The starting design is a helical minibinder of 90 residues, set against the Rab-GAP TBC domain of zebrafish Protein broad-minded.

Target sequence: YVEMLLKAEVPLVFSAFRMSGFTPSQICVQWLGQCFWNYLDWPEICQYVTTCVIMGPDYQVYMCVSALRHLQQDILQHTQTQDLQVFLKEEPIQGFRVSNYLEYMEGLERSYR

Starting binder: GFDAAIELLERHERNVPDTIEAFVRIVRDLQREMARYPNYNRRAALRIVRRRNRESDPKNIRELLRVLIAVFRELSRRNERERRRQRRNN

Predicted complex (target, then binder):
């Protein structure tokens, strides 16, 4: 599950979710259920779709962990304001590039599959 | 090689989905189909995907489906060449 990976890989983000009452699974379901539509620009959606098709469905989970890792500082700021759910559901994932996390996702596969 | 995956993609390329939900369903169906092909070189496939995305720069769902068709056709050609070399060496 995404929660187990998040606890191991991004423990501060995991703690932020616990303190907020919003769950990593809730945002992952929303992101994945739309193929990141409205969260990533179209070229990144294309990279995501083609990557997950070729590498397998576990890469959807690795993609979510990577996106949350990318957003760590923003998440920690919104925990202080208690707006975490609104931020994650309503804002684009600015600056995220699939290519910057492919090696990380391959590492997650080696470590946790 | 990837005949069922290519046929699935060609059907949807002819009848392009007009909703996010239909697009997500196609992606899921394709991922399910890919479980039938566990023995391809994923590094080679990833390189092909990255190259074809960059070169084609798909602007819409139809063009993305065409990229995927091209990826699987290229992978199928690679698998066929590998099978022929193995037969000749045996």
């Amino acid at each position: 599950y995404v929660e187990m990976l998040l606890k191991a890989e991004v423990p501060l983000v995991f703690s932020a979710f616990r303190m907020s009452g919003f769950t990593p699974s809730q945002i992952c379901v929303q992101w994945l259920g739309q193929c990141f539509w409205n969260y990533l620009d179209w070229p990144e959606i294309c990279q995501y779709v083609t990557t997950c098709v070729i590498m397998g469905p576990d890469y959807q989970v690795y993609m979510c962990v990577s996106a949350l890792r990318h957003l760590q500082q923003d998440i920690l700021q919104h925990t202080q304001t208690q707006d975490l759910q609104v931020f994650l559901k309503e804002e684009p994932i600015q600056g995220f590039r699939v290519s910057n996390y492919l090696e990380y996702m391959e590492g997650l596969e080696r470590s946790y599959r | 090689g990837f005949d069922a995956a290519i046929e699935l993609l060609e059907r949807h390329e002819r009848n392009v989905p007009d909703t996010i939900e239909a697009f997500v369903r196609i992606v899921r169906d394709l991922q399910r189909e890919m479980a039938r092909y566990p023995n391809y070189n994923r590094r080679a496939a990833l390189r092909i995907v990255r190259r074809r995305n960059r070169e084609s720069d798909p602007k819409n769902i139809r063009e993305l489906l065409r990229v995927l068709i091209a990826v699987f056709r290229e992978l199928s050609r690679r698998n066929e060449r590998e099978r022929r070399r193995q037969r000749r060496n045996n």

On the binder's helix 2, Ile20, Phe23 and Val24 cover a target patch around Gln34, Cys35 and Trp37. Helices 3 and 4 lie along the target's Trp42 to Met55 helix, and binder Arg42 forms a salt bridge with target Glu109. Nothing here is measured experimentally: structures and binding effects alike are computed predictions. Each mutant is built on the baseline, the best binder so far, and compared with it.

## Mutant 1

With p.Ile20Pro, p.Asn53Met and p.Leu68Ile, does the binder become less sticky? No, it is predicted to be about equally sticky, so the start remains the baseline.

Binder Asn53 touches target Gln47 and hydrogen-bonds to Thr50. Methionine gives up both to rest against target Cys46, perhaps an even trade. Binder Pro20 keeps target Trp37 but loses Gln34, while Ile68 still meets target Thr50.

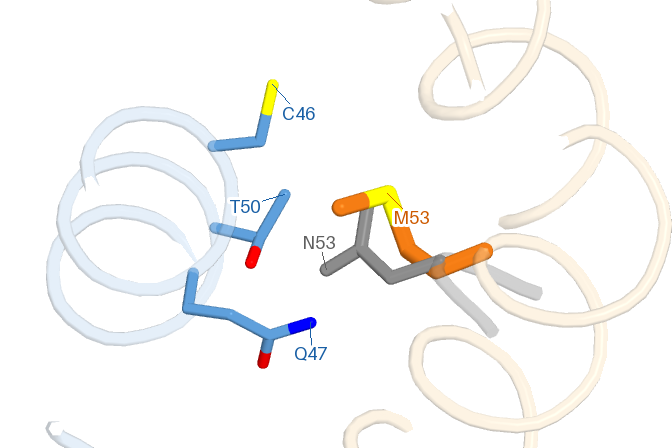
The p.Asn53Met site, with the old side chain gray, the new one orange, and target Cys46, Gln47 and Thr50 blue. The close-ups each come from a single predicted structure, whose polar contacts are dashed; a bond that most other predictions lack is treated as absent in the text.

## Mutant 2

Should we prioritize p.Phe23Leu with p.Val24Tyr when choosing binders to make? There is no particular reason to: predicted binding is about unchanged, and the baseline stays.

Like phenylalanine, leucine reaches target Cys35, Trp37 and Val49, suggesting that a ring is unnecessary. Tyrosine exchanges target Gln34 for Leu32. Elsewhere, binder Gln31 gains a hydrogen bond and Asn53 loses one.

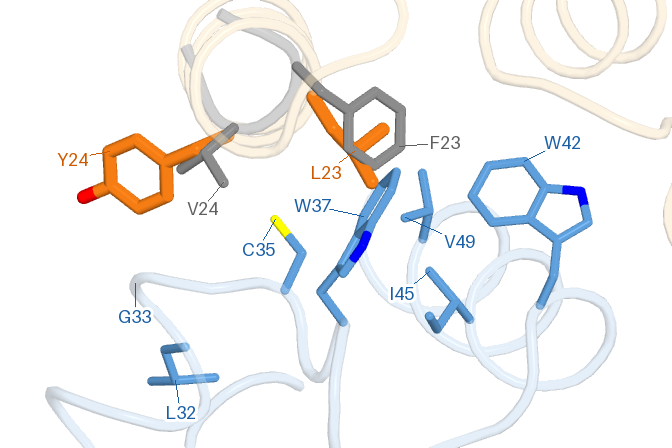
The p.Phe23Leu and p.Val24Tyr sites near target Leu32, Cys35, Trp37 and Val49.

## Mutant 3

Would p.Asn53Met with p.Leu75Val strengthen the grip? Yes, the predicted grip strengthens slightly, and both mutations enter the baseline.

Methionine again swaps a hydrogen bond to target Thr50 for nonpolar contact with Cys46. Binder Val75 loses leucine's faint touch on target Ile54, which binder Leu46 now meets. Since Met53 also appears in the neutral first mutant, it cannot simply take the credit.

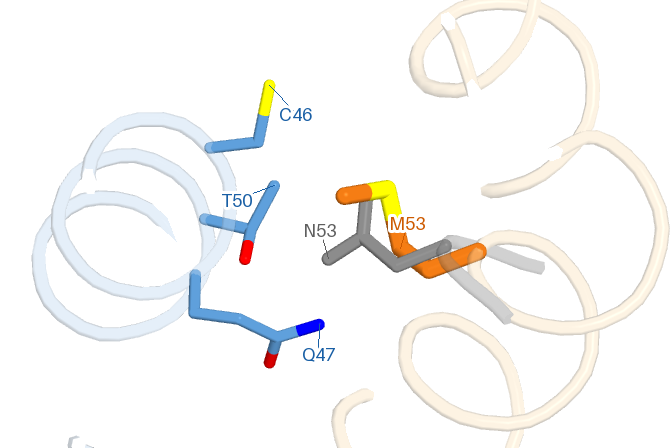
The p.Asn53Met site beside target Cys46, Gln47 and Thr50.

## Mutant 4

After p.Phe23Leu, p.Lys59Arg and p.Arg78Glu, does binding go down? No, it is computed to stay level, and none is kept.

In this baseline, binder Phe23 also reaches target Trp42 and Ile45. Leucine loses those but holds Cys35, Trp37 and Val49. The backbone of binder Arg59 hydrogen-bonds to target Trp42, possibly compensating, while position 78 makes no lasting contact with either charge.

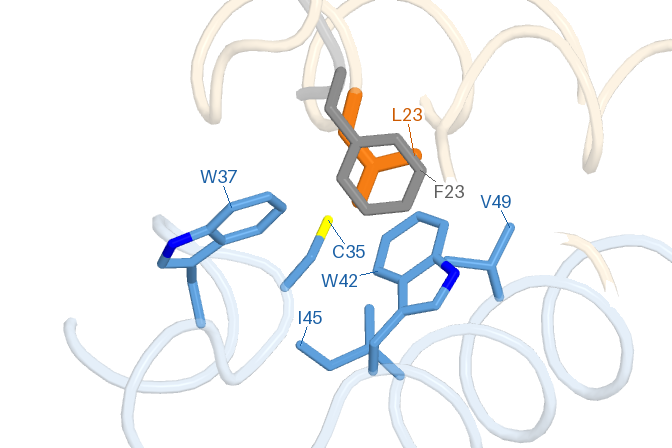
The p.Phe23Leu site among target Cys35, Trp37, Trp42, Ile45 and Val49.

## Mutant 5

What is the expected outcome of p.Ile20Pro, p.Phe23Leu and p.Phe72Leu? Predicted binding improves, and all three join the baseline.

Proline preserves contact with target Gln34 and Trp37. Binder Leu23 again covers less than phenylalanine, and Leu72 lets go of target Ile54. Binder Gln31 gains a hydrogen bond to the target's Cys52 backbone and contact with Pro57. Smaller side chains may let the helices settle differently, but Gln31 makes the same gains in mutants 2 and 4, so contacts alone do not explain the improvement.

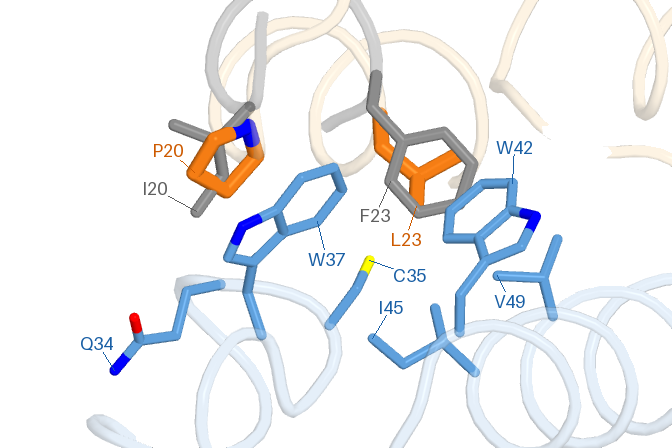
The p.Phe23Leu and p.Ile20Pro sites near target Gln34, Cys35, Trp37 and Val49.

## Mutant 6

Which word fits binding with p.Asn39Leu, p.Arg43His and p.Lys59Arg: stronger or weaker? Slightly stronger, by prediction, and this becomes the baseline.

Binder Leu39 brings a nonpolar side chain to target Ile54, which asparagine does not steadily engage, although binder Tyr40 and Ala45 lose their hold there. Histidine replaces a salt bridge to target Glu106 with a hydrogen bond. Arginine, like lysine, only grazes target Trp42. Their contributions cannot be separated.

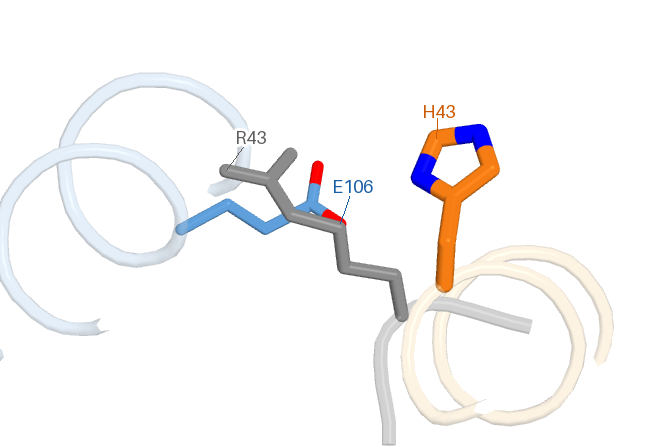
The p.Arg43His site beside target Glu106, with the old binder laid onto the new pose.

## Mutant 7

Do p.Asp18Met, p.Gln31Tyr and p.Arg42Met make the binder less sticky? Yes, it is predicted to be far less sticky, and the baseline stands.

Binder Tyr31 still touches target Cys52 and Gln60 but lacks glutamine's hydrogen bonds to them. Binder Met42 stays against target Met55 and Glu109, yet its uncharged side chain supplies neither arginine's hydrogen bond nor its salt bridge. Binder Met18 has no stable partner. The polar losses plausibly explain the drop.

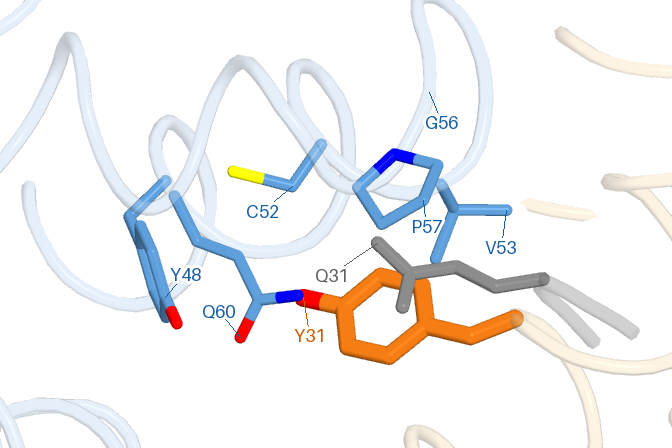
The p.Gln31Tyr site among target Cys52, Val53, Pro57 and Gln60.

## Mutant 8

Does a binder with p.Leu9Ala, p.Leu68Ile and p.Arg78Glu deserve priority? Yes, modestly: predicted binding rises slightly, and all three carry forward.

Binder Ile68 keeps target Thr50 but loses Val53, and binder positions 9 and 78 have no regular target contact before or after. The contacts do not account for this gain.

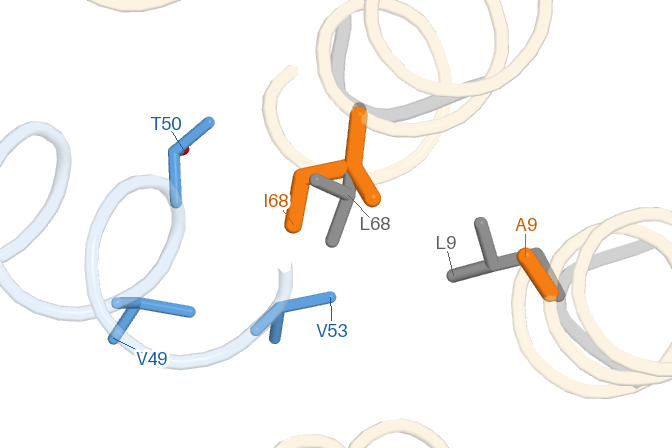
The p.Leu68Ile and p.Leu9Ala mutations, with target Val49, Thr50 and Val53.

## Mutant 9

Would p.Val27Leu, p.Arg50Tyr and p.Ile61Thr tighten the grip? No, modelled binding stays roughly where it is, as does the baseline.

The longer leucine moves from target Val49 to Tyr48, Cys52 and Val53. Tyrosine retains target Leu102 but forfeits arginine's salt bridge to Glu103 and hydrogen bond to the Ser99 backbone. Threonine merely brushes target Trp42, where isoleucine sits closely. New packing may offset these losses.

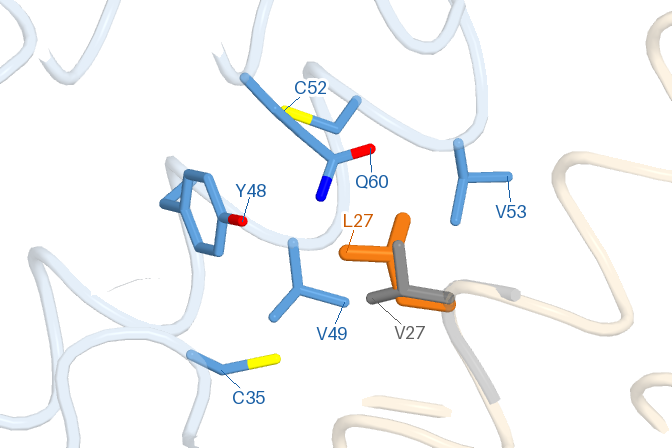
The p.Val27Leu site near target Tyr48, Val49, Cys52 and Val53.

## Mutant 10

Does binding fall after p.His12Phe, p.Val24Tyr and p.Val71Ile? No, it is predicted to hold level, and none is adopted.

Tyrosine leaves target Gln34 for Leu32 and Gly33 while keeping Cys35, so there seems to be room for a ring. Isoleucine retains target Ile54 but loses Thr50. Binder position 12 remains outside the interface.

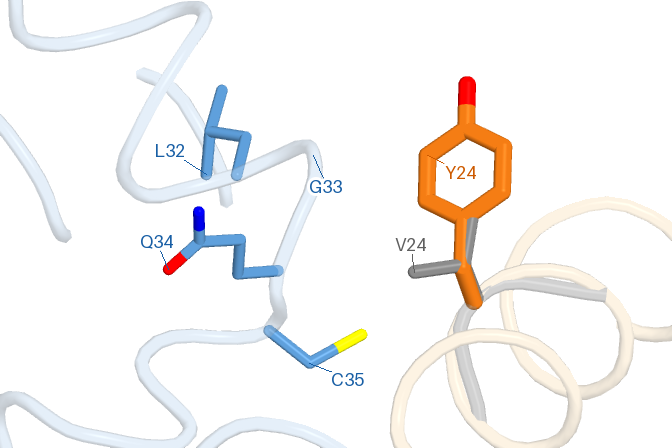
The p.Val24Tyr site along target Leu32, Gly33, Gln34 and Cys35.

## Mutant 11

What should we expect from p.Pro20Gly, p.Gln31Ser and p.Arg59Ile? Binding is expected to diminish, so we keep the baseline.

Serine touches target Gly56 and Pro57 but appears too short for glutamine's hydrogen bonds to Cys52 and Gln60. Glycine, lacking proline's ring, nearly loses target Trp37. Either could matter. Isoleucine skims target Trp42 much as arginine does.

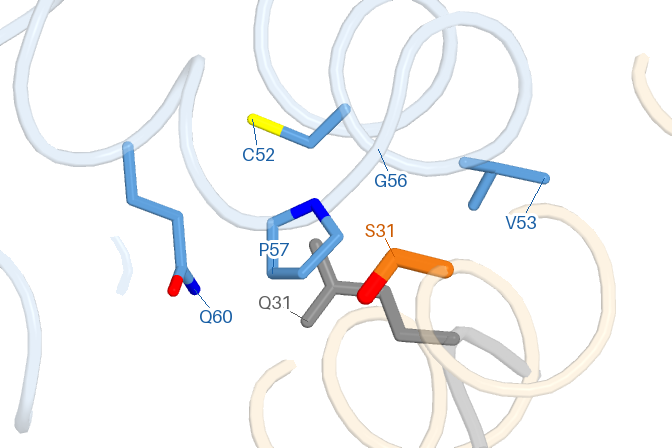
The p.Gln31Ser site beside target Cys52, Gly56, Pro57 and Gln60.

## Mutant 12

Is binding stronger or weaker with p.Leu23Tyr, p.Leu46Ala and p.Pro58Trp? Far weaker, as computed, and all three are set aside.

Tyrosine adds hydrogen bonds to the target backbone at Gln34 and Cys35 but leaves Val49, and tryptophan adds target Pro43 and Gln47. Alanine loses target Leu102, however, and binder Gln31 separates from target Cys52. The bulky rings may shift the binder, a reminder that new contacts need not mean a better fit.

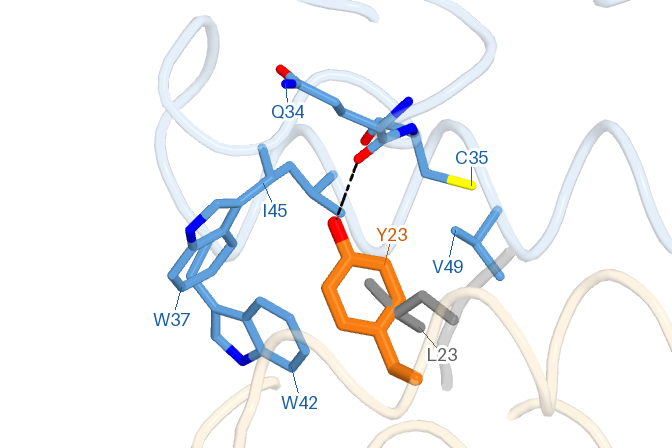
The p.Leu23Tyr site among target Gln34, Cys35, Trp37, Trp42, Ile45 and Val49.

## Mutant 13

Is the binder less sticky with p.Ala22Asp, p.Val24Tyr and p.Met53Leu? No, its predicted stickiness is about equal, and the baseline holds.

Leucine meets target Cys46, Gln47 and Thr50 just as methionine now does, consistent with their similar size and nonpolar character. Tyrosine again reaches target Leu32 and Gly33, while binder position 22 stays unengaged.

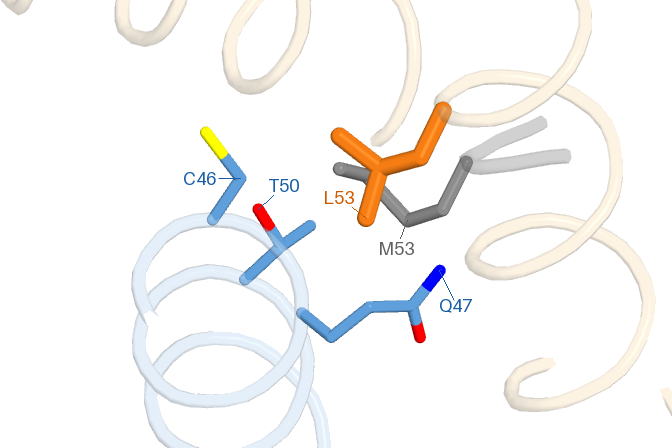
The p.Met53Leu site against target Cys46, Gln47 and Thr50.

## Mutant 14

Should we give priority to p.Gln31Phe, p.Leu39Met and p.Val49Tyr? No, predicted binding falls steeply, and the baseline is retained.

Phenylalanine lies against target Cys52, Val53, Pro57 and Gln60, but its ring cannot make glutamine's hydrogen bonds. Methionine engages target Ile54 more fully than leucine, and tyrosine trades target Thr51 for a hydrogen bond to Gln47. Binder His43 and Leu46 lose target Glu106. Removing binder Gln31 is a likely cause, though tyrosine's bulk may also disturb helix 3.

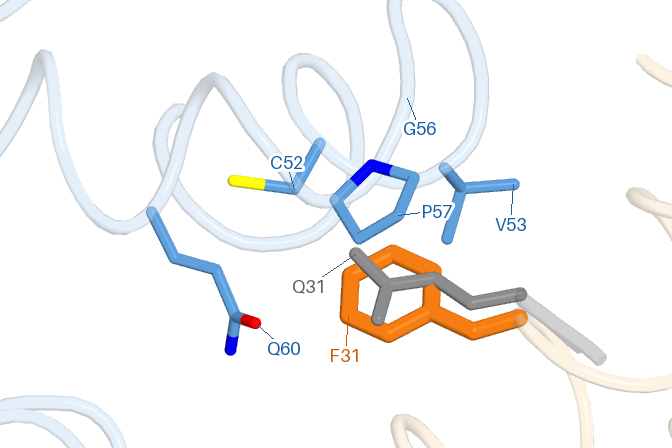
The p.Gln31Phe site near target Cys52, Val53, Pro57 and Gln60.

## Mutant 15

Would p.Arg47Gln with p.Glu63Asp strengthen the binder's hold? No, computed binding hardly moves, and neither is kept.

Binder Gln47 makes glancing contact with target Glu106, whereas arginine has no steady partner. Binder position 63 has none in either form. Both positions seem peripheral.

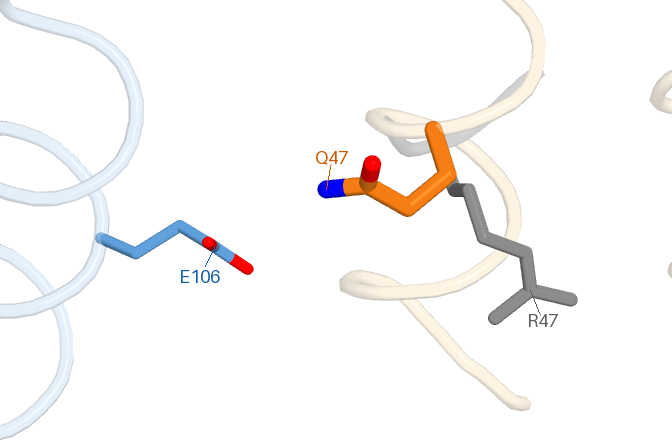
The p.Arg47Gln site with target Glu106.

## Mutant 16

After p.Pro20Phe and p.Leu64Val, does binding go down? Yes, it is predicted to drop sharply, leaving the baseline in place.

Phenylalanine keeps target Trp37 and adds Gly33 and Gln34. The shorter valine retains target Trp42 but loses Cys46 and Val49, and binder Gln31 loses its hydrogen bond to target Gln60. A nonpolar gap, displacement by the ring, or both could be responsible.

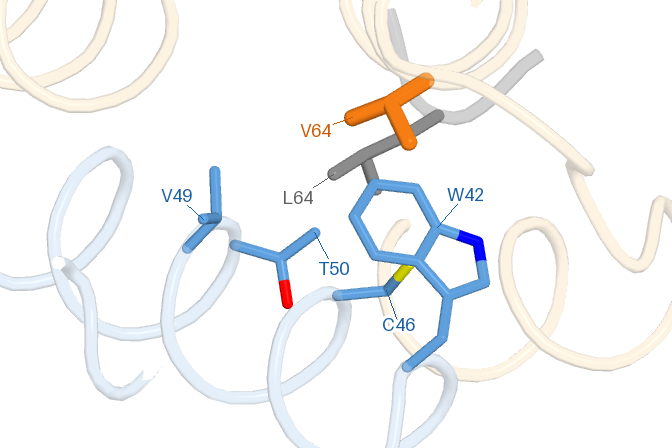
The p.Leu64Val site beside target Trp42, Cys46, Val49 and Thr50.

## What does this target want?

The best design is mutant 8, predicted to bind far better than the start, with a confidently modelled interface. It carries p.Leu9Ala, p.Ile20Pro, p.Phe23Leu, p.Asn39Leu, p.Arg43His, p.Asn53Met, p.Lys59Arg, p.Leu68Ile, p.Phe72Leu, p.Leu75Val and p.Arg78Glu.

Final binder: GFDAAIELAERHERNVPDTPEALVRIVRDLQREMARYPLYNRHAALRIVRRRMRESDPRNIRELLRVIIAVLREVSRENERERRRQRRNN

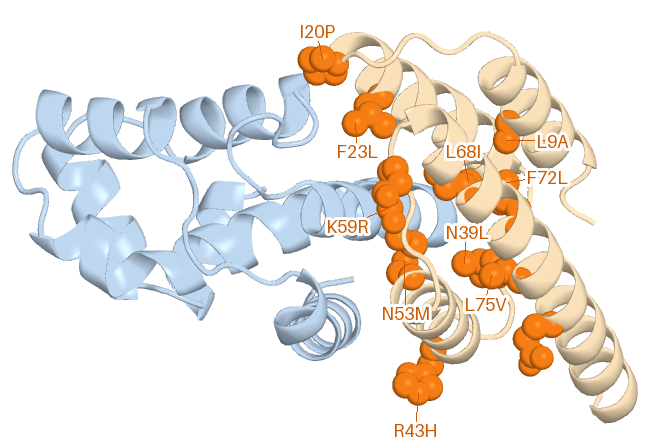
The whole final complex, with the target pale blue, the binder pale orange, and side chains that differ from the start as orange spheres.

The predictions favor a binder face of moderately sized nonpolar side chains. Binder Pro20 and Leu23 cover target Trp37, while Leu64 spans target Trp42, Cys46 and Val49. Methionine or leucine at binder position 53 suits target Cys46 and Thr50, and binder Leu46 reaches target Met55 and Leu102. In the final model, binder Val71, Leu72 and Val75 gather around target Ile54.

They also favor well-placed polar groups: binder Gln31 bonding to the target's Cys52 backbone and Gln60, Arg42 pairing with target Glu109, and His43 bonding to target Glu106. The case for Gln31 is strongest, since every mutant replacing it fares worse, although always alongside other mutations. Binder position 24 is more forgiving, accepting valine or tyrosine.

With the same caution about combined mutations, the predictions favor binders that avoid removing the charge at 42, shortening the leucines at 46 and 64, placing glycine or phenylalanine at 20, or introducing tyrosine at 23 or 49 or tryptophan at 58.